# Minibinder design against a Prevotella lipoprotein

Target, a lipoprotein from Prevotella: MKKLMLFASIILLASCHENLEDRAAREVKEYTEKKCPAAIDEFTIIDSITFDKATKTVHSYFSLRSKADSMGILNDGNARPALIDELKRNTNNRIYKDAGFNFAYTYYSASRKGKVLYETKLTTKDYE

Starting binder: MSIEDVEKELKKALKDFLNGEGPEEFQEKFSKLIKKFIDSTDNLSDFKKLRALLLKVFDKYDDEDLKIIKYDFFRKFGLILIFVA

A model of the two together, with the target as the first chain:
Amino acid sequence: MKKLMLFASIILLASCHENLEDRAAREVKEYTEKKCPAAIDEFTIIDSITFDKATKTVHSYFSLRSKADSMGILNDGNARPALIDELKRNTNNRIYKDAGFNFAYTYYSASRKGKVLYETKLTTKDYE
Amino acid sequence: MSIEDVEKELKKALKDFLNGEGPEEFQEKFSKLIKKFIDSTDNLSDFKKLRALLLKVFDKYDDEDLKIIKYDFFRKFGLILIFVA
């Protein structure tokens, strides 16, 4: 069963007089305020999503808990290819991908305040 | 608990299922078994082995209940099983 999680949960209530960057900023702000923080799977919490108009970057912030936090699963080198594959398959971001937006991901430790476990930024060179 | 122990118990539970035990009983046995294994290890390679084992065992069968149970488990544990691939 396909649940509206992460990007699939964003409600597209765009106004027709609003440019795409202003729309993205509003949608990620509304998602963050109304839906975050939320568990998206057993080990992952979505904390917030932001949009930087100057760099056209959608930045998702997650926290890893429990075994995913302690085990270094993101150190094995598979995180970046997996995120690229997910972004390529993600139809909910098609309008933003077609506009050449960047997609950044930061994974925090849930147990060690402020600790970044992994982060990366994907551009059109990665997902096209 | 070793990955060999998990394989033995999983195959035993599957045999009971295939011999007429209901899918709810199998799912309960499966969930308890996997939780016990996950709780017993801090080793990343054990999670890679678990993923490989589950795919090997579940993909052998063309049973709708087993497909649903497999899908629901991978969705729930998605990040850890995706990133250890």
């Amino acid at each position: 069963m396909k649940k509206l999680m992460l990007f699939a949960s964003i409600i597209l209530l765009a106004s027709c007089h609003e440019n795409l960057e202003d729309r993205a900023a509003r949608e990620v702000k509304e998602y963050t305020e109304k839906k975050c923080p939320a568990a998206i799977d057993e080990f992952t919490i979505i904390d917030s999503i932001t949009f930087d108009k100057a760099t056209k970057t959608v930045h998702s912030y997650f926290s890893l808990r429990s075994k995913a936090d302690s085990m270094g699963i993101l150190n094995d080198g598979n995180a970046r290819p997996a995120l690229i594959d997910e972004l390529k398959r993600n139809t909910n971001n098609r309008i933003y991908k077609d506009a050449g937006f960047n997609f950044a991901y930061t994974y925090y430790s849930a147990s060690r305040k402020g600790k970044v476990l992994y982060e990366t930024k994907l551009t059109t060179k990665d997902y096209e | 608990m070793s990955i060999e122990d998990v394989e033995k118990e999983l195959k035993k539970a599957l045999k009971d299922f295939l011999n007429g035990e209901g899918p709810e009983e199998f799912q309960e046995k499966f969930s308890k078994l996997i939780k016990k294994f996950i709780d017993s290890t801090d080793n990343l390679s054990d999670f890679k082995k678990l993923r490989a084992l589950l795919l090997k065992v579940f993909d052998k069968y063309d049973d709708e209940d087993l497909k649903i149970i497999k899908y629901d488990f991978f969705r729930k544990f998605g990040l850890i099983l995706i990133f250890v691939a």

All structures and outcomes here are computed predictions, and none has been tested experimentally.

## Helices 3 to 5 and the K67 loop contact

The first candidate combines F47A, Y71N, R75N and K76I. Binder F47 rests on target M71, and K76 makes a backbone hydrogen bond with target E42; R75 grazes target D41, and Y71 has no steady contact. With these mutations, the binder is predicted to grip worse than the starting design, which remains the current lead. No reliable pose emerges, and no single mutation can be blamed.

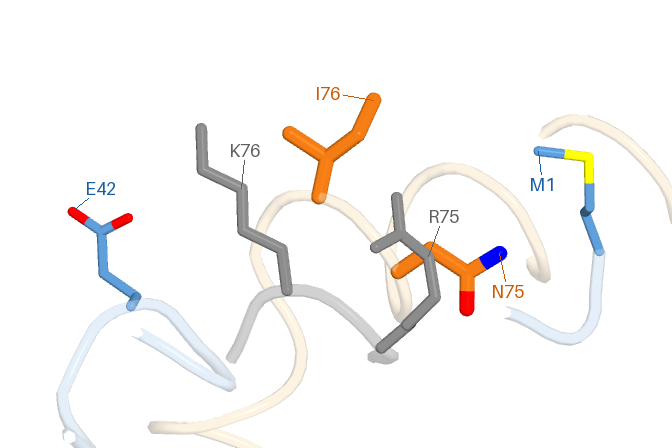
K76I and R75N overlaid on the earlier pose near target M1 and E42, with old side chains gray, new ones orange and target residues blue. Dashes in these pictures mark polar contacts in a single prediction; the discussion ignores those that don't recur across predictions.

F83E replaces a ring that sits against target I73, L74, A79, A82, L83 and Y107. Predicted binding deteriorates, and the lead is unchanged. The binder cannot be placed with confidence, probably because burying a carboxylate among these mostly nonpolar residues is costly.

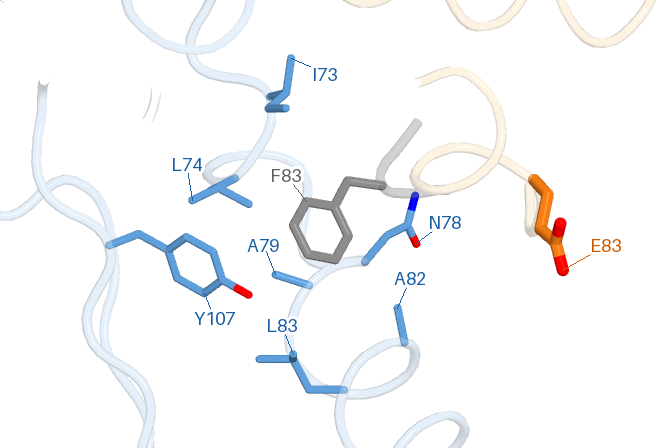
F83E overlaid on the earlier pose among target I73, L74, A79, A82, L83 and Y107.

L79F changes a helix 5 residue that touches target T44 and hydrogen-bonds through its backbone to target D41. Binding is presumably enhanced, and this becomes the current lead. F79 keeps the bond and reaches target F43, L64, A68 and L74. The larger ring likely fills a hydrophobic pocket, outweighing lost contacts of binder L44 with target M71 and binder F83 with target I73.

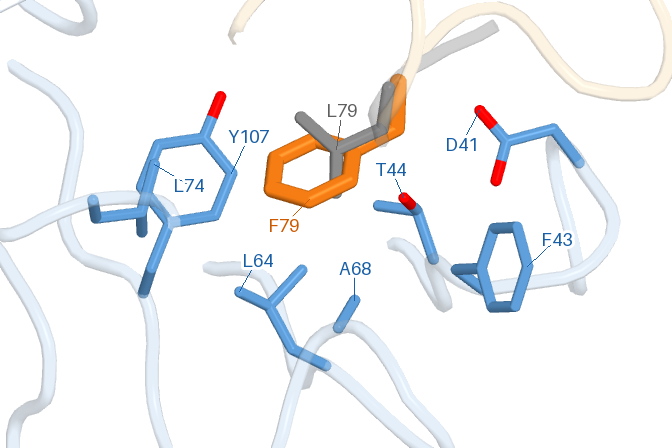
L79F with target D41, F43, L64, A68 and L74.

D42Q alters a binder loop residue that forms a salt bridge with target K67. The variant is predicted to bind worse and is dropped. Neutral Q42 only brushes target M71, and binder F79 loses much of its pocket contact. The charge pair may help keep the binder seated.

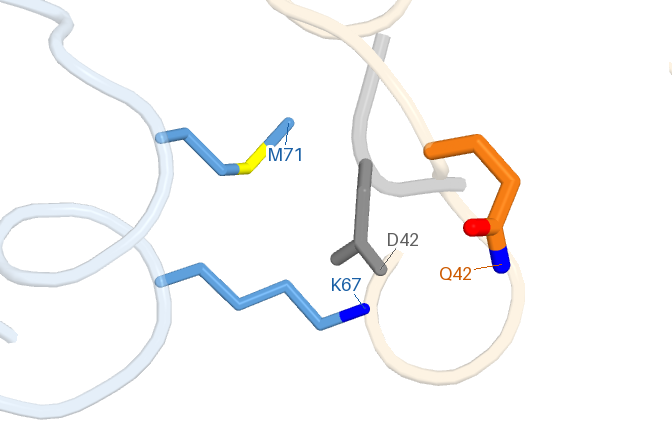
D42Q with target K67 and M71.

I80V shortens a helix 5 side chain lying against target F43. The modelled association is about as strong, so the lead keeps I80. Valine still reaches F43, suggesting that the extra carbon contributes little.

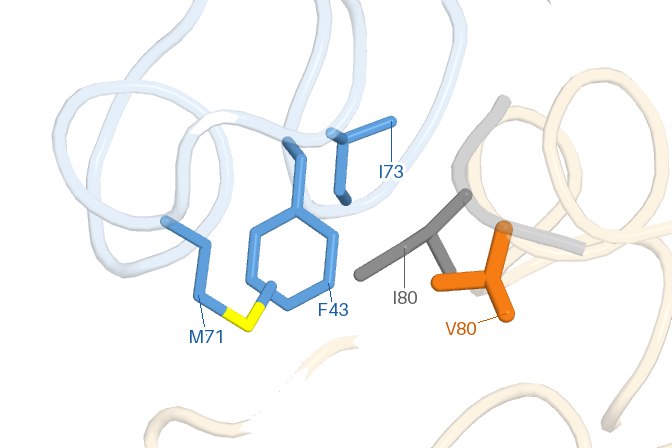
I80V with target F43, M71 and I73.

L44I and F47L come together in helix 3, where L44 touches target I73 and D76, and F47 touches target M71. With both, the binder is predicted to grip far better, making this the current lead. I44 retains only I73, while L47 stays on M71. The pair may fit this nonpolar surface more snugly, but the contacts do not explain so large a gain, and neither mutation can be credited alone.

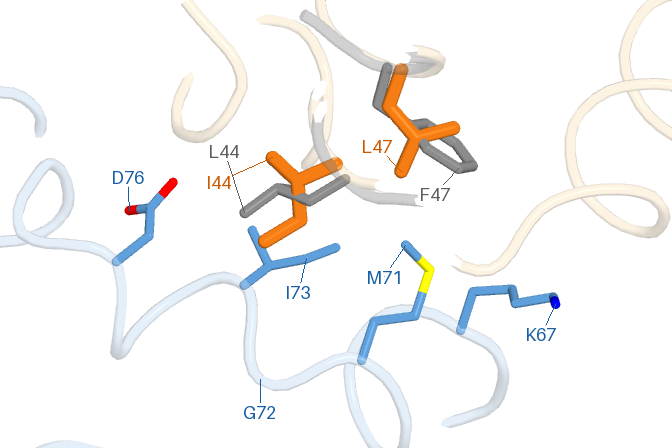
L44I and F47L with target M71, I73 and D76.

## Binder positions 42, 79 and 47

The next candidate pairs D42N with F79A. Binder D42 pairs with target K67, and the F79 ring contacts target F43, L64, A68, I73 and L74. Predicted binding declines, and both mutations are discarded. N42 makes a hydrogen bond in place of the salt bridge, and A79 keeps only its backbone bond to target D41. The lost charge, the emptied pocket or both could be responsible.

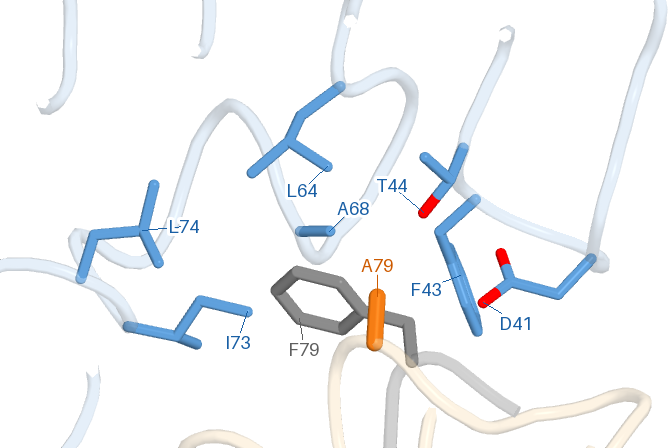
F79A with target D41, F43, L64, A68, I73 and L74.

F79L puts the original leucine in place of that same ring. Binding is presumably reduced, so F79 stays. L79 touches only target T44 and loses the backbone bond to D41. Hydrophobicity alone seems insufficient here, and the pocket probably needs the reach of a ring.

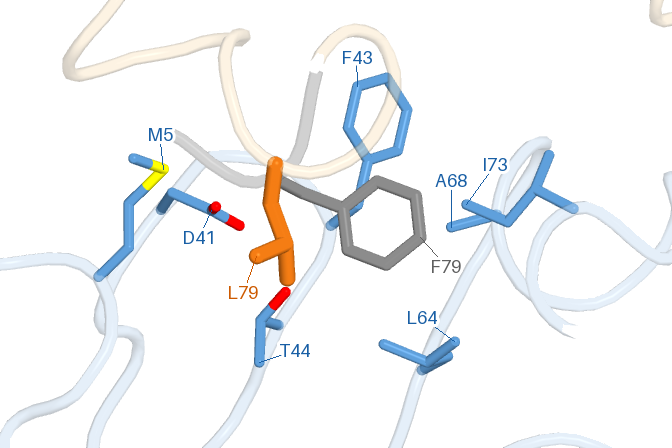
F79L with target D41, F43, T44, L64, A68 and I73.

L47I swaps the leucine on target M71 for its isomer. This variant is predicted to bind less well and is not kept. I47 still meets M71, but binder I44 picks up target M71 and D76, while binder I82 leaves target E86. Branching closer to the backbone may shift how helix 3 sits.

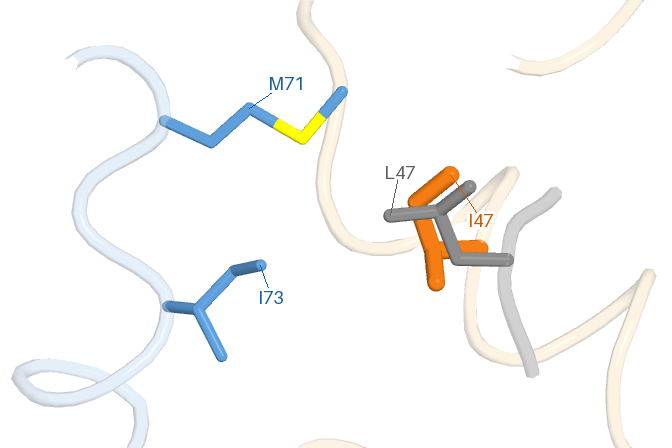
L47I with target M71 and I73.

## The helical scaffold and residues 40 to 44

K70I changes a helix 4 residue with no steady target contact. It strengthens the predicted association and joins the current lead. I70 makes no steady contact either, so the interface does not explain the gain. Better packing within the binder is one possibility.

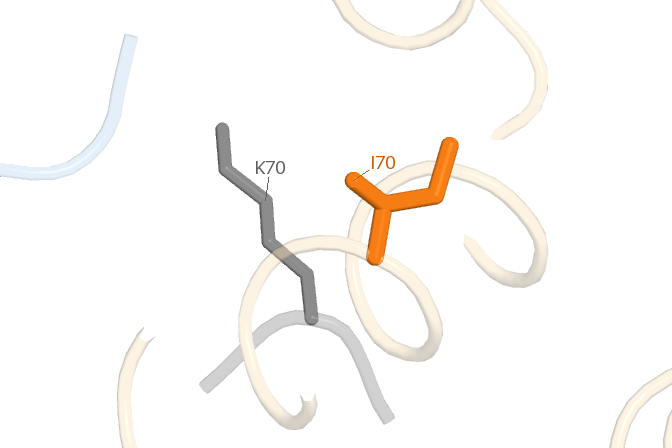
K70I, with no target residue close enough to draw.

S40Y, T41Y, I44W and F79K arrive together. Binder S40 has no steady contact, the T41 backbone bonds to target K67, I44 rests on target I73, and F79 occupies its pocket. With these mutations, the predicted grip is far worse, and the lead stands. No dependable pose is found. A charge in the hydrophobic pocket and crowding by three new rings are both plausible causes, which this candidate cannot separate.

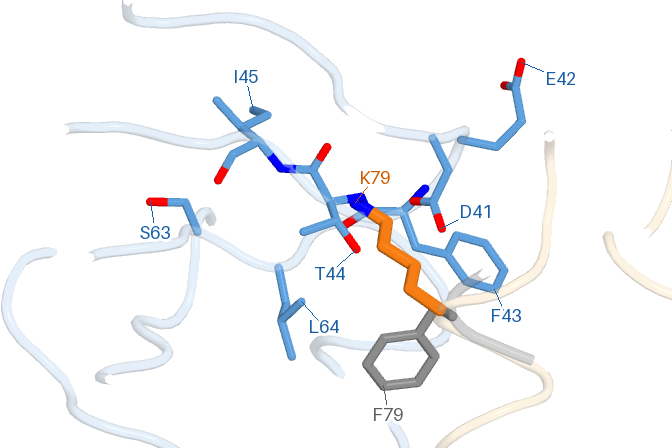
F79K overlaid on the earlier pose near target D41, F43, T44 and L64.

L14V trims a helix 1 residue that has no steady contact with the target. Computed binding deteriorates, and L14 is retained. V14 also stays clear of the target, yet binder G78, F79 and I82 lose their contacts with target D41, F43 and E86, respectively. The smaller side chain may loosen the helical bundle that positions helix 5.

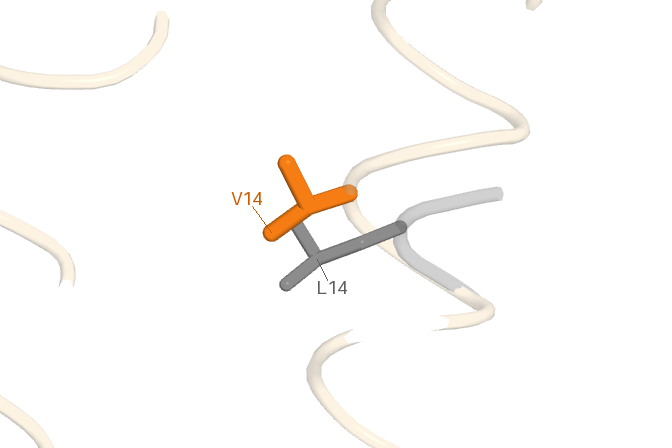
L14V, with no target residue near enough to show.

F73I replaces a ring in binder helix 4, again without steady target contact. Binding is presumably weakened, and the mutation is left out. The new isoleucine does not engage the target. Binder I38 and I80 gain contacts, but G78 loses its bond to target D41 and F79 leaves target F43. The ring may support helix 5 from within the binder.

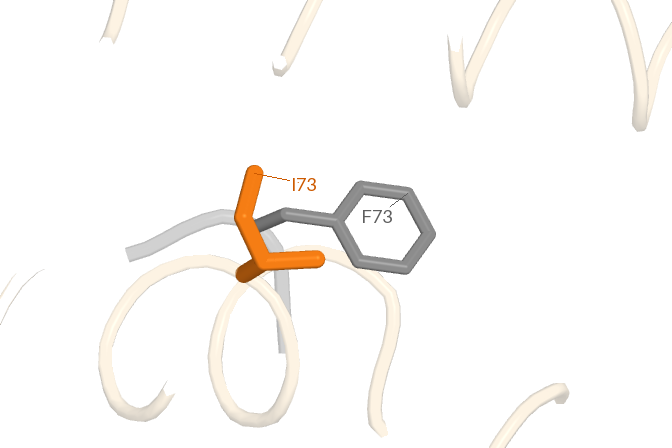
F73I, with no target residue within drawing range.

## Binder loops and helix 2

T41A changes a loop residue whose backbone hydrogen-bonds to target K67. The variant is predicted to bind about as well, and the lead is unchanged. A41 makes the same bond, as expected for an interaction that does not use the side chain.

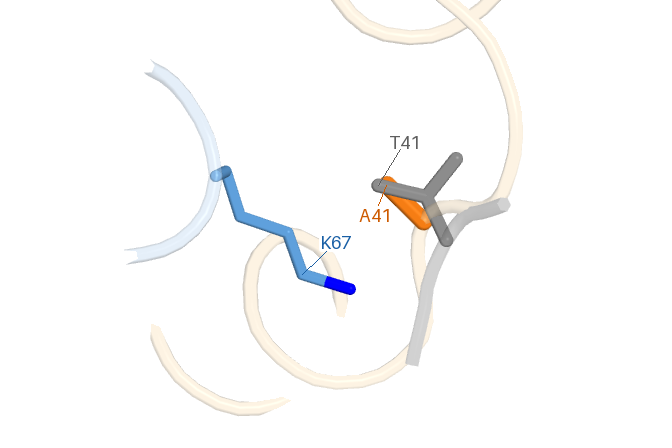
T41A with target K67.

The next candidate combines T41A with D16E, F77Y and A85S. Binder T41 bonds to target K67, F77 lies against target E42 and F43, A85 skims target N78, and D16 has no steady contact. Together they strengthen the predicted association, and all four enter the current lead. Their own contacts are unchanged, but binder F83 gains a backbone hydrogen bond to target N78 and contact with Y107, which may account for the improvement. T41A made little difference alone, so the other mutations probably matter, though none is isolated.

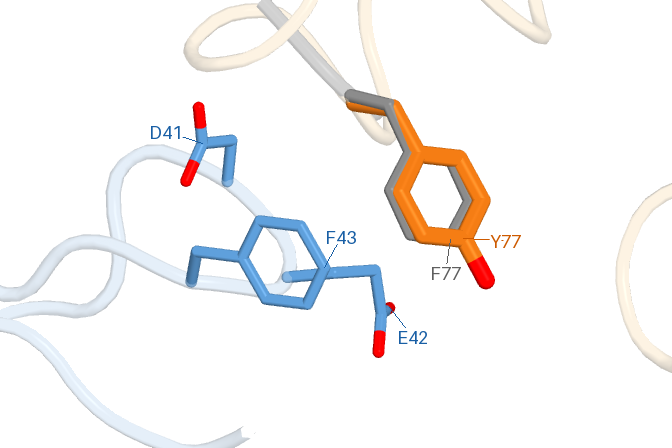
F77Y with target D41, E42 and F43.

I38T changes a helix 2 residue that only lightly touches target F43 and K67. With it, the binder is predicted to grip far worse, so I38 stays. T38 just grazes K67. Binder G78 loses its bond to target D41, and F79 trades target F43 and I73 for Y107. The isoleucine may brace the interface in a way that smaller, polar threonine cannot.

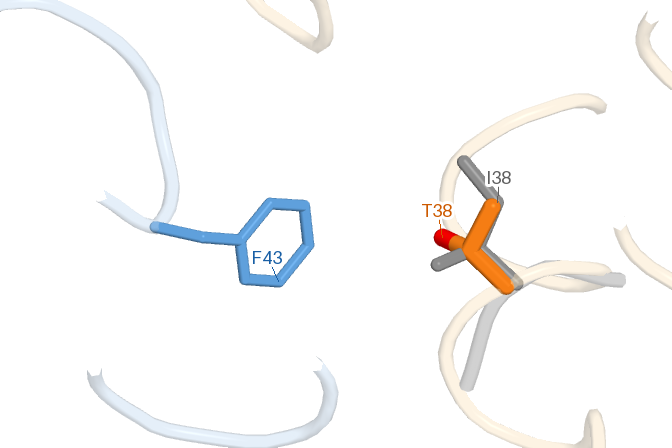
I38T with target F43.

## What the target wants

The best design carries D16E, T41A, L44I, F47L, K70I, F77Y, L79F and A85S. It has a confidently modelled interface and is predicted to bind far better than the starting binder.

Its sequence: MSIEDVEKELKKALKEFLNGEGPEEFQEKFSKLIKKFIDSADNISDLKKLRALLLKVFDKYDDEDLKIIIYDFFRKYGFILIFVS

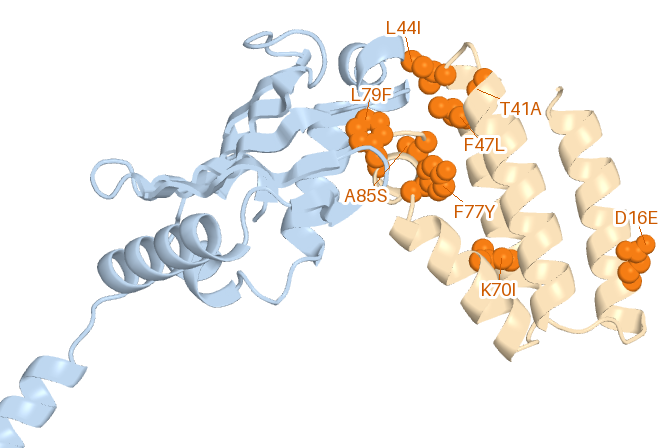
The final complex, with the target pale blue, the binder pale orange and side chains that differ from the start as orange spheres.

The predictions favor two aromatic anchors on binder helix 5: F79 in the pocket of target F43, L64, A68, I73 and L74, and F83 against target L74, A79, A82, L83 and Y107. Smaller side chains at 79 fare worse, as does an acid at 83. Binder position 80 accepts isoleucine or valine, and Y77 covers target E42 and F43.

On helix 3, they favor binder I44 and L47 as a pair against target I73 and M71, with leucine preferred to isoleucine at 47.

Polar contacts surround these nonpolar patches. The binder backbone bonds to target D41 and E42 through residues 76, 78 and 79, and to target K67 through 39 and 41, where alanine suffices. Binder K48 forms a salt bridge with target D76. Aspartate is favored at binder 42, although its salt bridge is not among the best design's steady contacts.

Behind the interface, the predictions favor keeping binder L14, I38, I70 and F73. Avoid making 14, 38 or 73 smaller: despite little or no direct contact, each appears to help hold helix 5 against target D41 and F43.